Reading a nanobody interface, swap by swap

The surface this nanobody covers is made of a loop, short helical stretches and an exposed strand, with charged side chains set among hydrophobic ones. It belongs to an NAD-dependent epimerase/dehydratase domain-containing protein from flowering plants. None of these binders has been made or tested; structures and binding effects alike are computed.

The target: MSKVCVTGAAGYIASWLVKKLLERGCTVHGTLRNLGDEKKAGLLRGLPGAAERLVLFEADIYDAASFEPAIQGCEFVFLVATPLQHNSGSSKVTTH

The starting nanobody: EVQLVESGGGLVQPGGSLRLSCAASGRTLSNYDMAWFRQAPGQEREFVAGISWNGRSTLYADSVRGRFTNSRDNSKNTLYLQMNSLRAEDTAVYYCAAPSRYSPKDNFRSGPYAYWGQGTLVTVSS

Co-folded model of the target and the binder:
């Protein structure tokens, strides 16, 4: 099973991807800016499989080094845009 | 940024008790696992106690098991360490710490811990 990093893991697209990776039995490293954000952290911890295979890391897009702990040991890294950066609504995700 | 401040240290006789507090500001601690570490002069910093973000899982160093109780009150954004039956070897500066990550495995011993307080001194004098 793969270990995969998903940046901005609480975003609409990113959280769907995290859910799918967990369903496949992957270990997922998800990044958030702030673990104290109960809505975002709680959403991710509530995903099926998360209690066993989801690891969350704090990382800041303005500090590239902050992502290193999350990327370590991962076969793949998915760089997923946050909703605030993509307010254009060009997202292809309509449902899961 | 999480800012952590320990308090409650002091001078106590062997067999006595102290309660340490760790207050946080800047962010809520409700989603952080937390730990206490201590460092005596000339010694390496060592793990004392860990507690999960929801308070349901705890781990203690063997040297303090049965004497120390780690707890948290997320509504007050505060972590506590109740220390009973204190011994001379418990003399140290005590630190609270929080990681910048969450793991379901609850590995409180190794961290990595990103946020540290300045410490509070506990002296057990016989």
């Amino acid at each position: 099973m793969s270990k995969v990093c998903v940046t901005g893991a609480a975003g609409y697209i990113a959280s769907w991807l995290v859910k799918k990776l967990l369903e496949r039995g992957c270990t997922v490293h998800g990044t958030l800016r702030n673990l104290g954000d109960e809505k975002k952290a709680g959403l991710l911890r509530g995903l099926p499989g998360a209690a066993e295979r989801l690891v969350l890391f704090e990382a800041d897009i303005y500090d590239a080094a902050s992502f290193e702990p999350a990327i370590q040991g991962c076969e793949f890294v998915f760089l997923v845009a946050t909703p605030l950066q993509h307010n254009s609504g060009s997202s292809k995700v309509t449902t899961h | 940024e999480v800012q952590l401040v320990e308090s409650g240290g002091g001078l106590v006789q062997p067999g006595g008790s102290l309660r340490l507090s760790c207050a946080a500001s800047g962010r809520t601690l409700s989603n952080y696992d937390m730990a206490w570490f201590r460092q005596a002069p000339g010694q390496e910093r060592e793990f004392v106690a860990g507690i999960s973000w929801n308070g349901r899982s705890t781990l203690y160093a063997d040297s303090v098991r049965g004497r120390f109780t780690n707890s948290r009150d997320n509504s007050k954004n505060t972590l506590y360490l109740q220390m009973n039956s204190l011994r001379a070897e418990d003399t140290a500066v005590y630190y609270c710490a929080a990681p910048s990550r969450y793991s379901p495995k609850d590995n409180f011993r190794s961290g990595p811990y990103a946020y540290w307080g300045q410490g509070t001194l506990v002296t057990v004098s016989s």

Numbering runs sequentially along each chain, not by an antibody scheme. The binder's CDR1 lies against the target's N34 to E38 and reaches R45 and E58. Its CDR2 touches target R45, and its CDR3 follows the target strand from V55 to E58. Every swap is in the binder, and each mutant is built on and compared with the running best.

Q: After S30R/N31S in CDR1, does the binder bind the target more or less avidly?

A: Far more avidly, the prediction says. S30 only grazes target E38, whereas arginine forms a salt bridge with it. S31 keeps the asparagine's hydrogen bond to the target's L35 backbone, leaves E38, and now bonds to target R45 through its own backbone. Binder Y32 takes over from T28 in bonding to the target's G36 backbone. Charge pairing and a smaller residue 31 may both help. This becomes the running best.

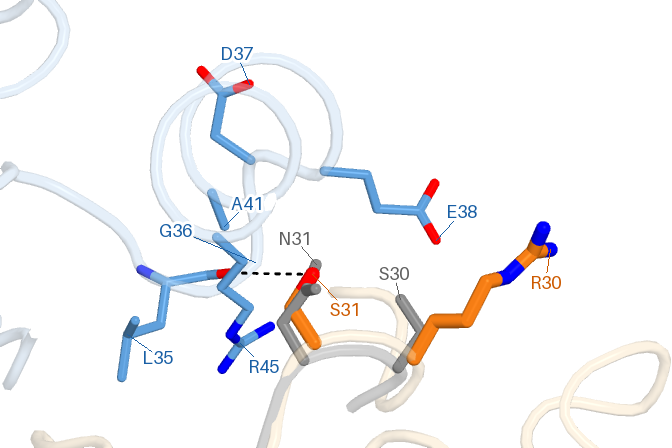
S30R/N31S near target L35, E38 and R45, with old side chains gray, new ones orange and target residues blue. Only one of the repeated predictions is pictured each time, with dashes for its possible hydrogen bonds; the text follows the consensus of the predictions, so the two can differ.

Q: Tell me whether R30S/Y32S/Y102R affects binding.

A: It seems to: predicted binding weakens sharply, and the mutant cannot be placed reliably. Besides the salt bridge, it gives up Y32, which bonds to target G36 and E58, and CDR3's Y102, which lies against target L35, R45 and L56. Serine cannot match a tyrosine's reach, and arginine may be repelled by R45.

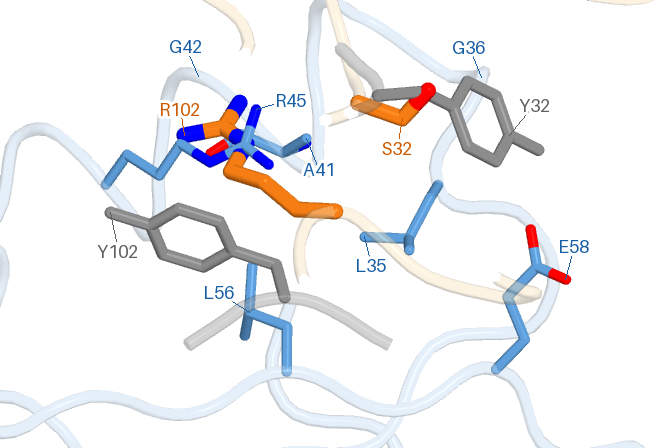
Y32S/Y102R laid onto the earlier pose, near target L35, R45, L56 and E58.

Q: Would you tell me whether P99A/S100T/Y102F, all in CDR3, binds more tightly or more loosely than the running best?

A: Much more loosely, by prediction, with no dependable binding mode. P99 hardly meets target L35, but proline may shape the loop so that the backbones of S100 and Y102 pair with target E58 and L56. An added methyl at 100 or the missing hydroxyl at 102 could also matter.

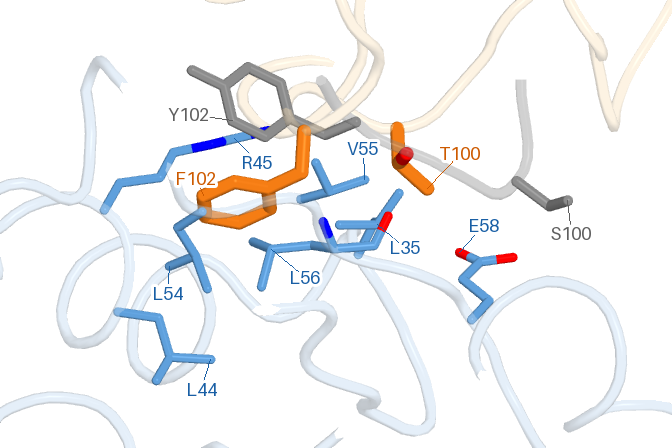
S100T/Y102F laid onto the earlier pose, near target L35, L56 and E58.

Q: Does S31Y/Y32F/S103W lose or gain affinity?

A: It loses a great deal of predicted affinity, and its placement is uncertain. Large rings replace serines that sit close to target L35 and V55, so crowding is plausible. Phenylalanine at 32 also lacks the hydroxyl that lets tyrosine hydrogen-bond with its side chain.

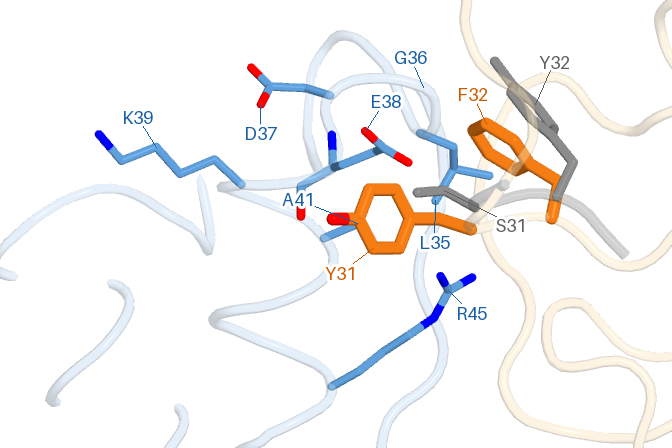
S31Y/Y32F laid onto the earlier pose, near target L35, G36, E38 and R45.

Q: Is binding gained or reduced with R30S/K105D?

A: Greatly reduced in the model, which settles on no clear complex. The salt bridge to target E38 is removed. CDR3's K105 only brushes target E52, but aspartate there would bring like charges together. Either could contribute.

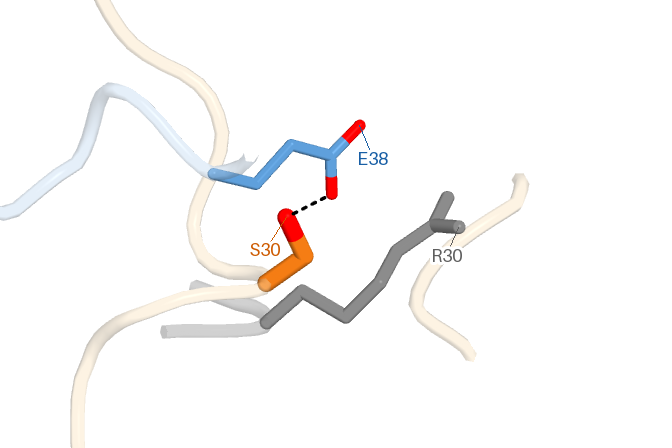
R30S beside target E38.

Q: So if I introduce R101Y/Y115F in CDR3, does binding go down?

A: Yes, it is predicted to drop. Tyrosine at 101 rests against target F57, as arginine does. F115, however, loses the hydrogen bond to target E58 and nearly all contact with it, making the missing hydroxyl the likelier cause.

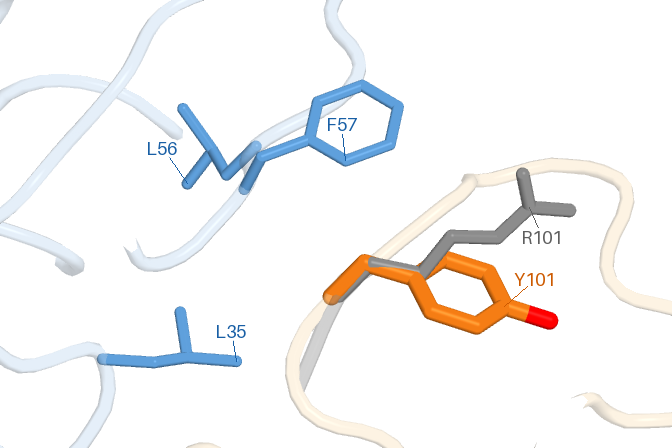
R101Y near target L35, L56 and F57.

Q: After S31R/P104D/Y115N, does the binder hold on more or less avidly?

A: Far less avidly, we predict, and no trustworthy pose emerges. Arginine at 31 would sit near target R45, and aspartate would replace a CDR3 proline lying against target A51 and E52, so both risk repulsion. Asparagine at 115 is probably too short to reach target E58.

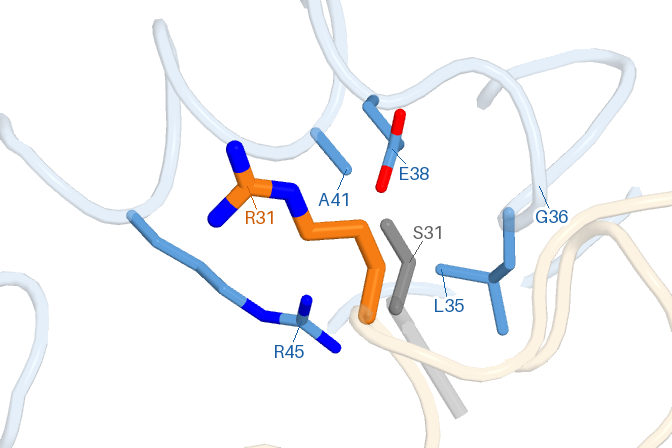
S31R laid onto the earlier pose, near target L35, E38 and R45.

Q: Tell me whether R30S/R101Y/S103D affects binding.

A: It seems to: modelled binding improves. S30 trades the salt bridge for a hydrogen bond to target E38, Y101 stays against target F57, and D103 stays against target V55. Pairing two aromatic rings may help, though the contacts don't single out a cause. The salt bridge is evidently dispensable here, which shifts suspicion for earlier losses toward K105D and Y115F. This is the new running best.

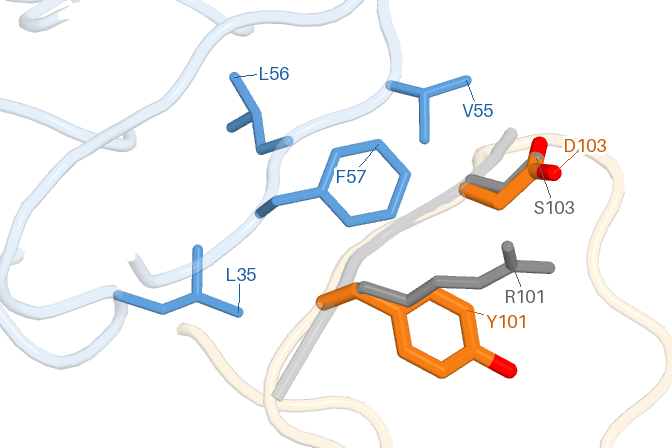
R101Y/S103D near target V55, L56 and F57.

Q: Could you tell me whether S30R/S100T binds more tightly or more loosely?

A: More loosely, as computed, even with the salt bridge to target E38 restored. T100 keeps serine's backbone bond to target E58, but binder Y102 loses contact with target L35. The branched threonine may nudge the loop, although neither swap is tested alone.

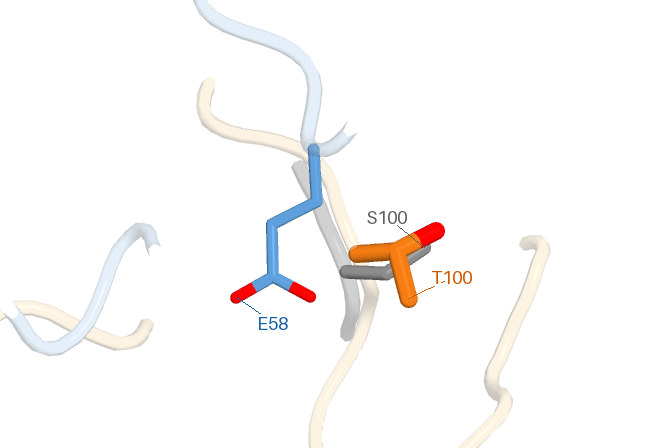
S100T beside target E58.

Q: Does S30G/Y102R lose or gain affinity?

A: It is expected to lose heavily, and the model cannot dock it convincingly. Glycine removes the hydroxyl that bonds to target E38 and may loosen CDR1. Arginine again replaces the ring lying against target L35 and L56, putting a positive charge near target R45.

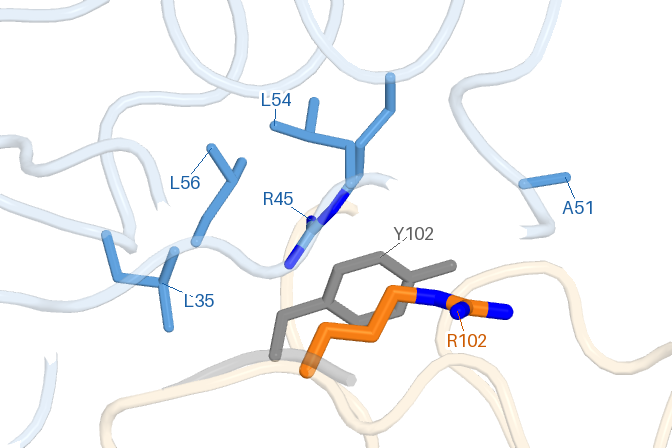
Y102R near target L35, R45 and L56.

Q: Is binding gained or reduced with S31L/W53N?

A: Sharply reduced, by prediction. Leucine keeps the backbone bond to target R45 and adds contacts with G36, E38 and R45. But CDR2's tryptophan, a broad face suited to lying against arginine, becomes an asparagine that scarcely reaches R45. Binder Y102 and P104 also lose contact with target L56 and E52, respectively. New contacts at one spot need not improve the whole fit.

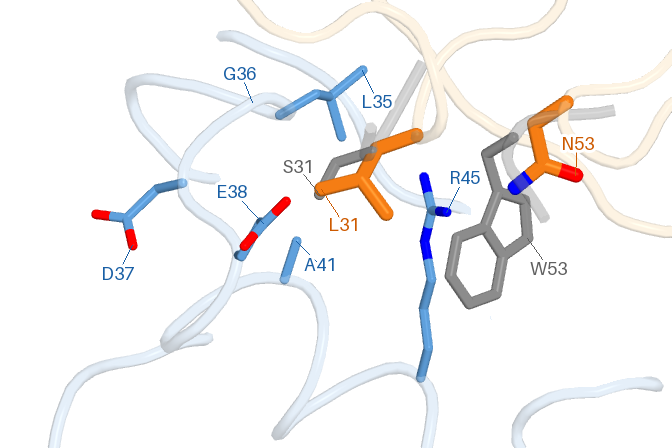
S31L/W53N near target G36, E38 and R45.

Q: So if I introduce Y32M/D103S, does binding go down?

A: Yes, predicted binding falls steeply, and the pose becomes unreliable. Serine at 103 was present in earlier running bests, so methionine is the stronger suspect. It offers neither a flat ring for target L35 and G36 nor a hydroxyl for E58.

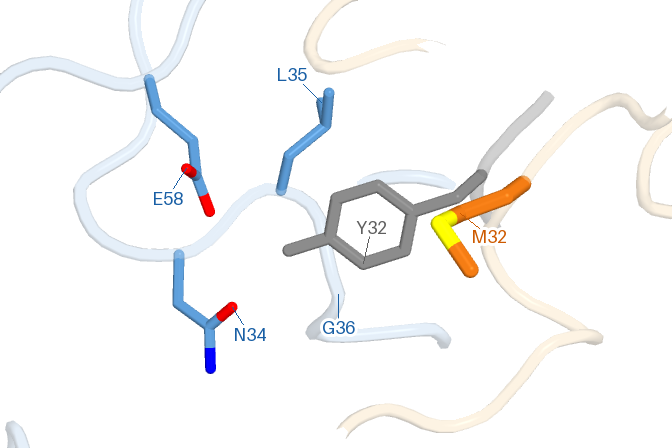
Y32M near target L35, G36 and E58.

Q: After L29I/S30A in CDR1, does the binder bind more or less avidly?

A: More avidly, the model suggests. Neither leucine nor isoleucine at 29 makes lasting contact with the target, and A30 simply rests against target E38 where serine makes a hydrogen bond. The contacts don't explain the gain; the loop may be better supported from within. Both swaps enter the running best.

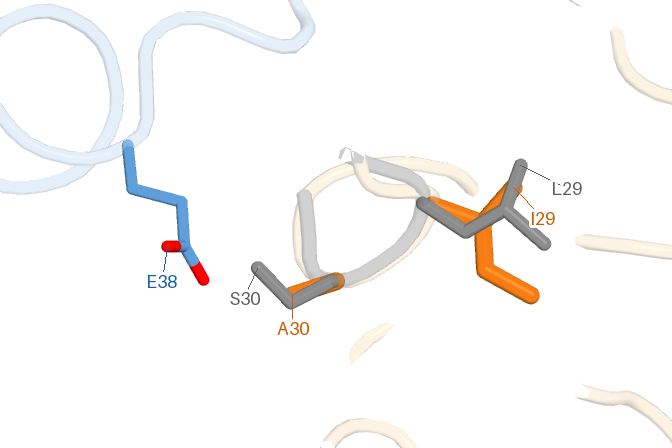
L29I/S30A with target E38.

Q: Tell me whether R27T/D103I affects binding.

A: It seems to: predicted binding weakens greatly, leaving no credible pose. CDR1's R27 hydrogen-bonds to target N34 and forms a salt bridge with E58, and short, neutral threonine is unlikely to replace that. Isoleucine might seem suited to target V55, but any benefit is hidden here.

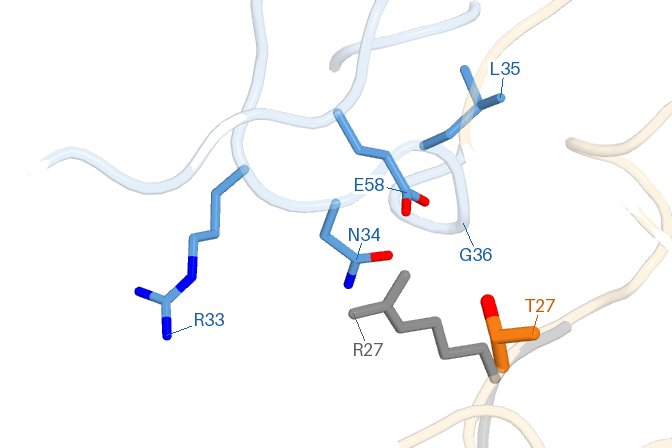
R27T laid onto the earlier pose, near target N34 and E58.

Q: Would you tell me whether S31V/Y32I/Y101V binds more tightly or more loosely?

A: Much more loosely, as modelled. V31 adds contacts with target G36 and E38, and V101 still touches F57. I32 stays against target L35 and G36 but loses the hydrogen bonds to G36 and E58, while binder A30 and S100 lose their packing against target E38 and E58. Hydrophobic contact apparently cannot stand in for this polar network.

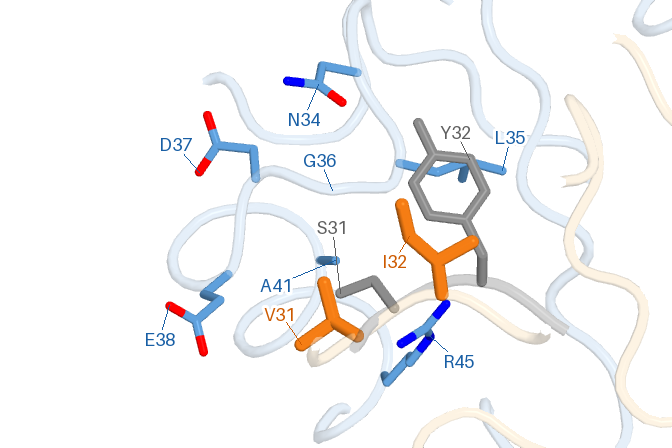
S31V/Y32I near target L35, G36, E38 and R45.

Q: Does A30I/P104T lose or gain affinity?

A: It loses substantially in the prediction, with no well-defined complex. Isoleucine puts a branched, greasy group beside charged target E38. Threonine replaces the rigid proline now nestled against target A51 and V55, and may let CDR3 relax out of shape.

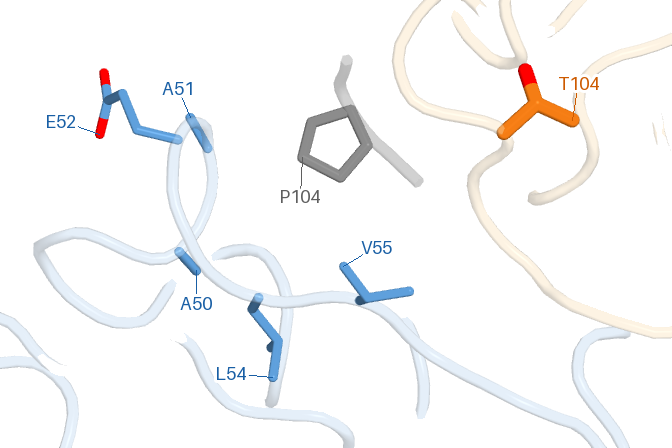
P104T laid onto the earlier pose, near target A51, E52 and V55.

Q: Is binding gained or reduced with S31M/S100H/Y115T?

A: Much reduced, we predict, and the binder's position is in doubt. Methionine and histidine add bulk where the binder's backbone comes close enough to bond with target R45 and E58. Threonine at 115 probably falls short of E58, which tyrosine reaches.

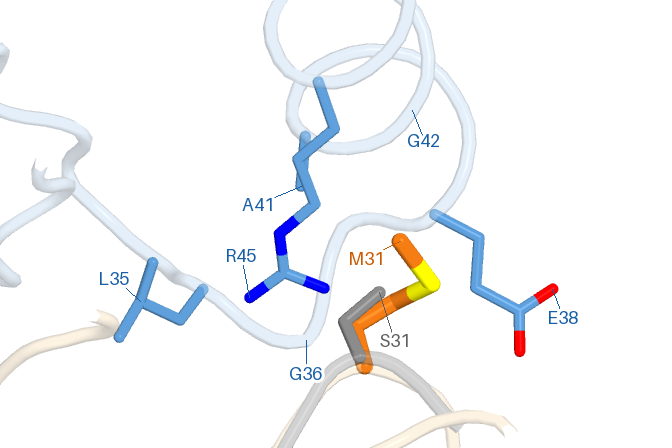
S31M near target L35, E38 and R45.

The overall best is the L29I/S30A mutant, which also carries N31S, R101Y and S103D and is predicted to bind far better than the starting nanobody.

Its sequence: EVQLVESGGGLVQPGGSLRLSCAASGRTIASYDMAWFRQAPGQEREFVAGISWNGRSTLYADSVRGRFTNSRDNSKNTLYLQMNSLRAEDTAVYYCAAPSYYDPKDNFRSGPYAYWGQGTLVTVSS

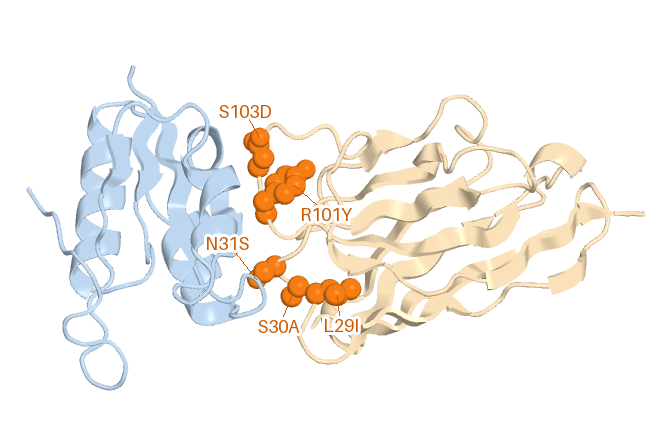
The final complex, with the target pale blue, the binder pale orange and side chains that differ from the start as orange spheres.

What does this target want? Since the swaps always come in groups, each preference is an inference. The predictions favor surrounding target E58 with polar partners: a salt bridge from binder R27, hydrogen bonds from Y32 and Y115, and the backbone of S100. They favor keeping aromatic faces against the target, with binder Y32 over L35 and G36, W53 against R45, and Y102 against L35, R45 and L56, its backbone pairing with the strand.

They also favor small serines at binder positions 31 and 100, and proline at 104. Position 30 accepts alanine, serine or arginine, so a salt bridge to target E38 appears optional. I29, Y101 and D103 accompany predicted gains, though none is isolated. The predictions argue against bulk at 31, removing the tyrosine hydroxyls that reach E58, and placing positive charge beside target R45 or negative charge beside target E52.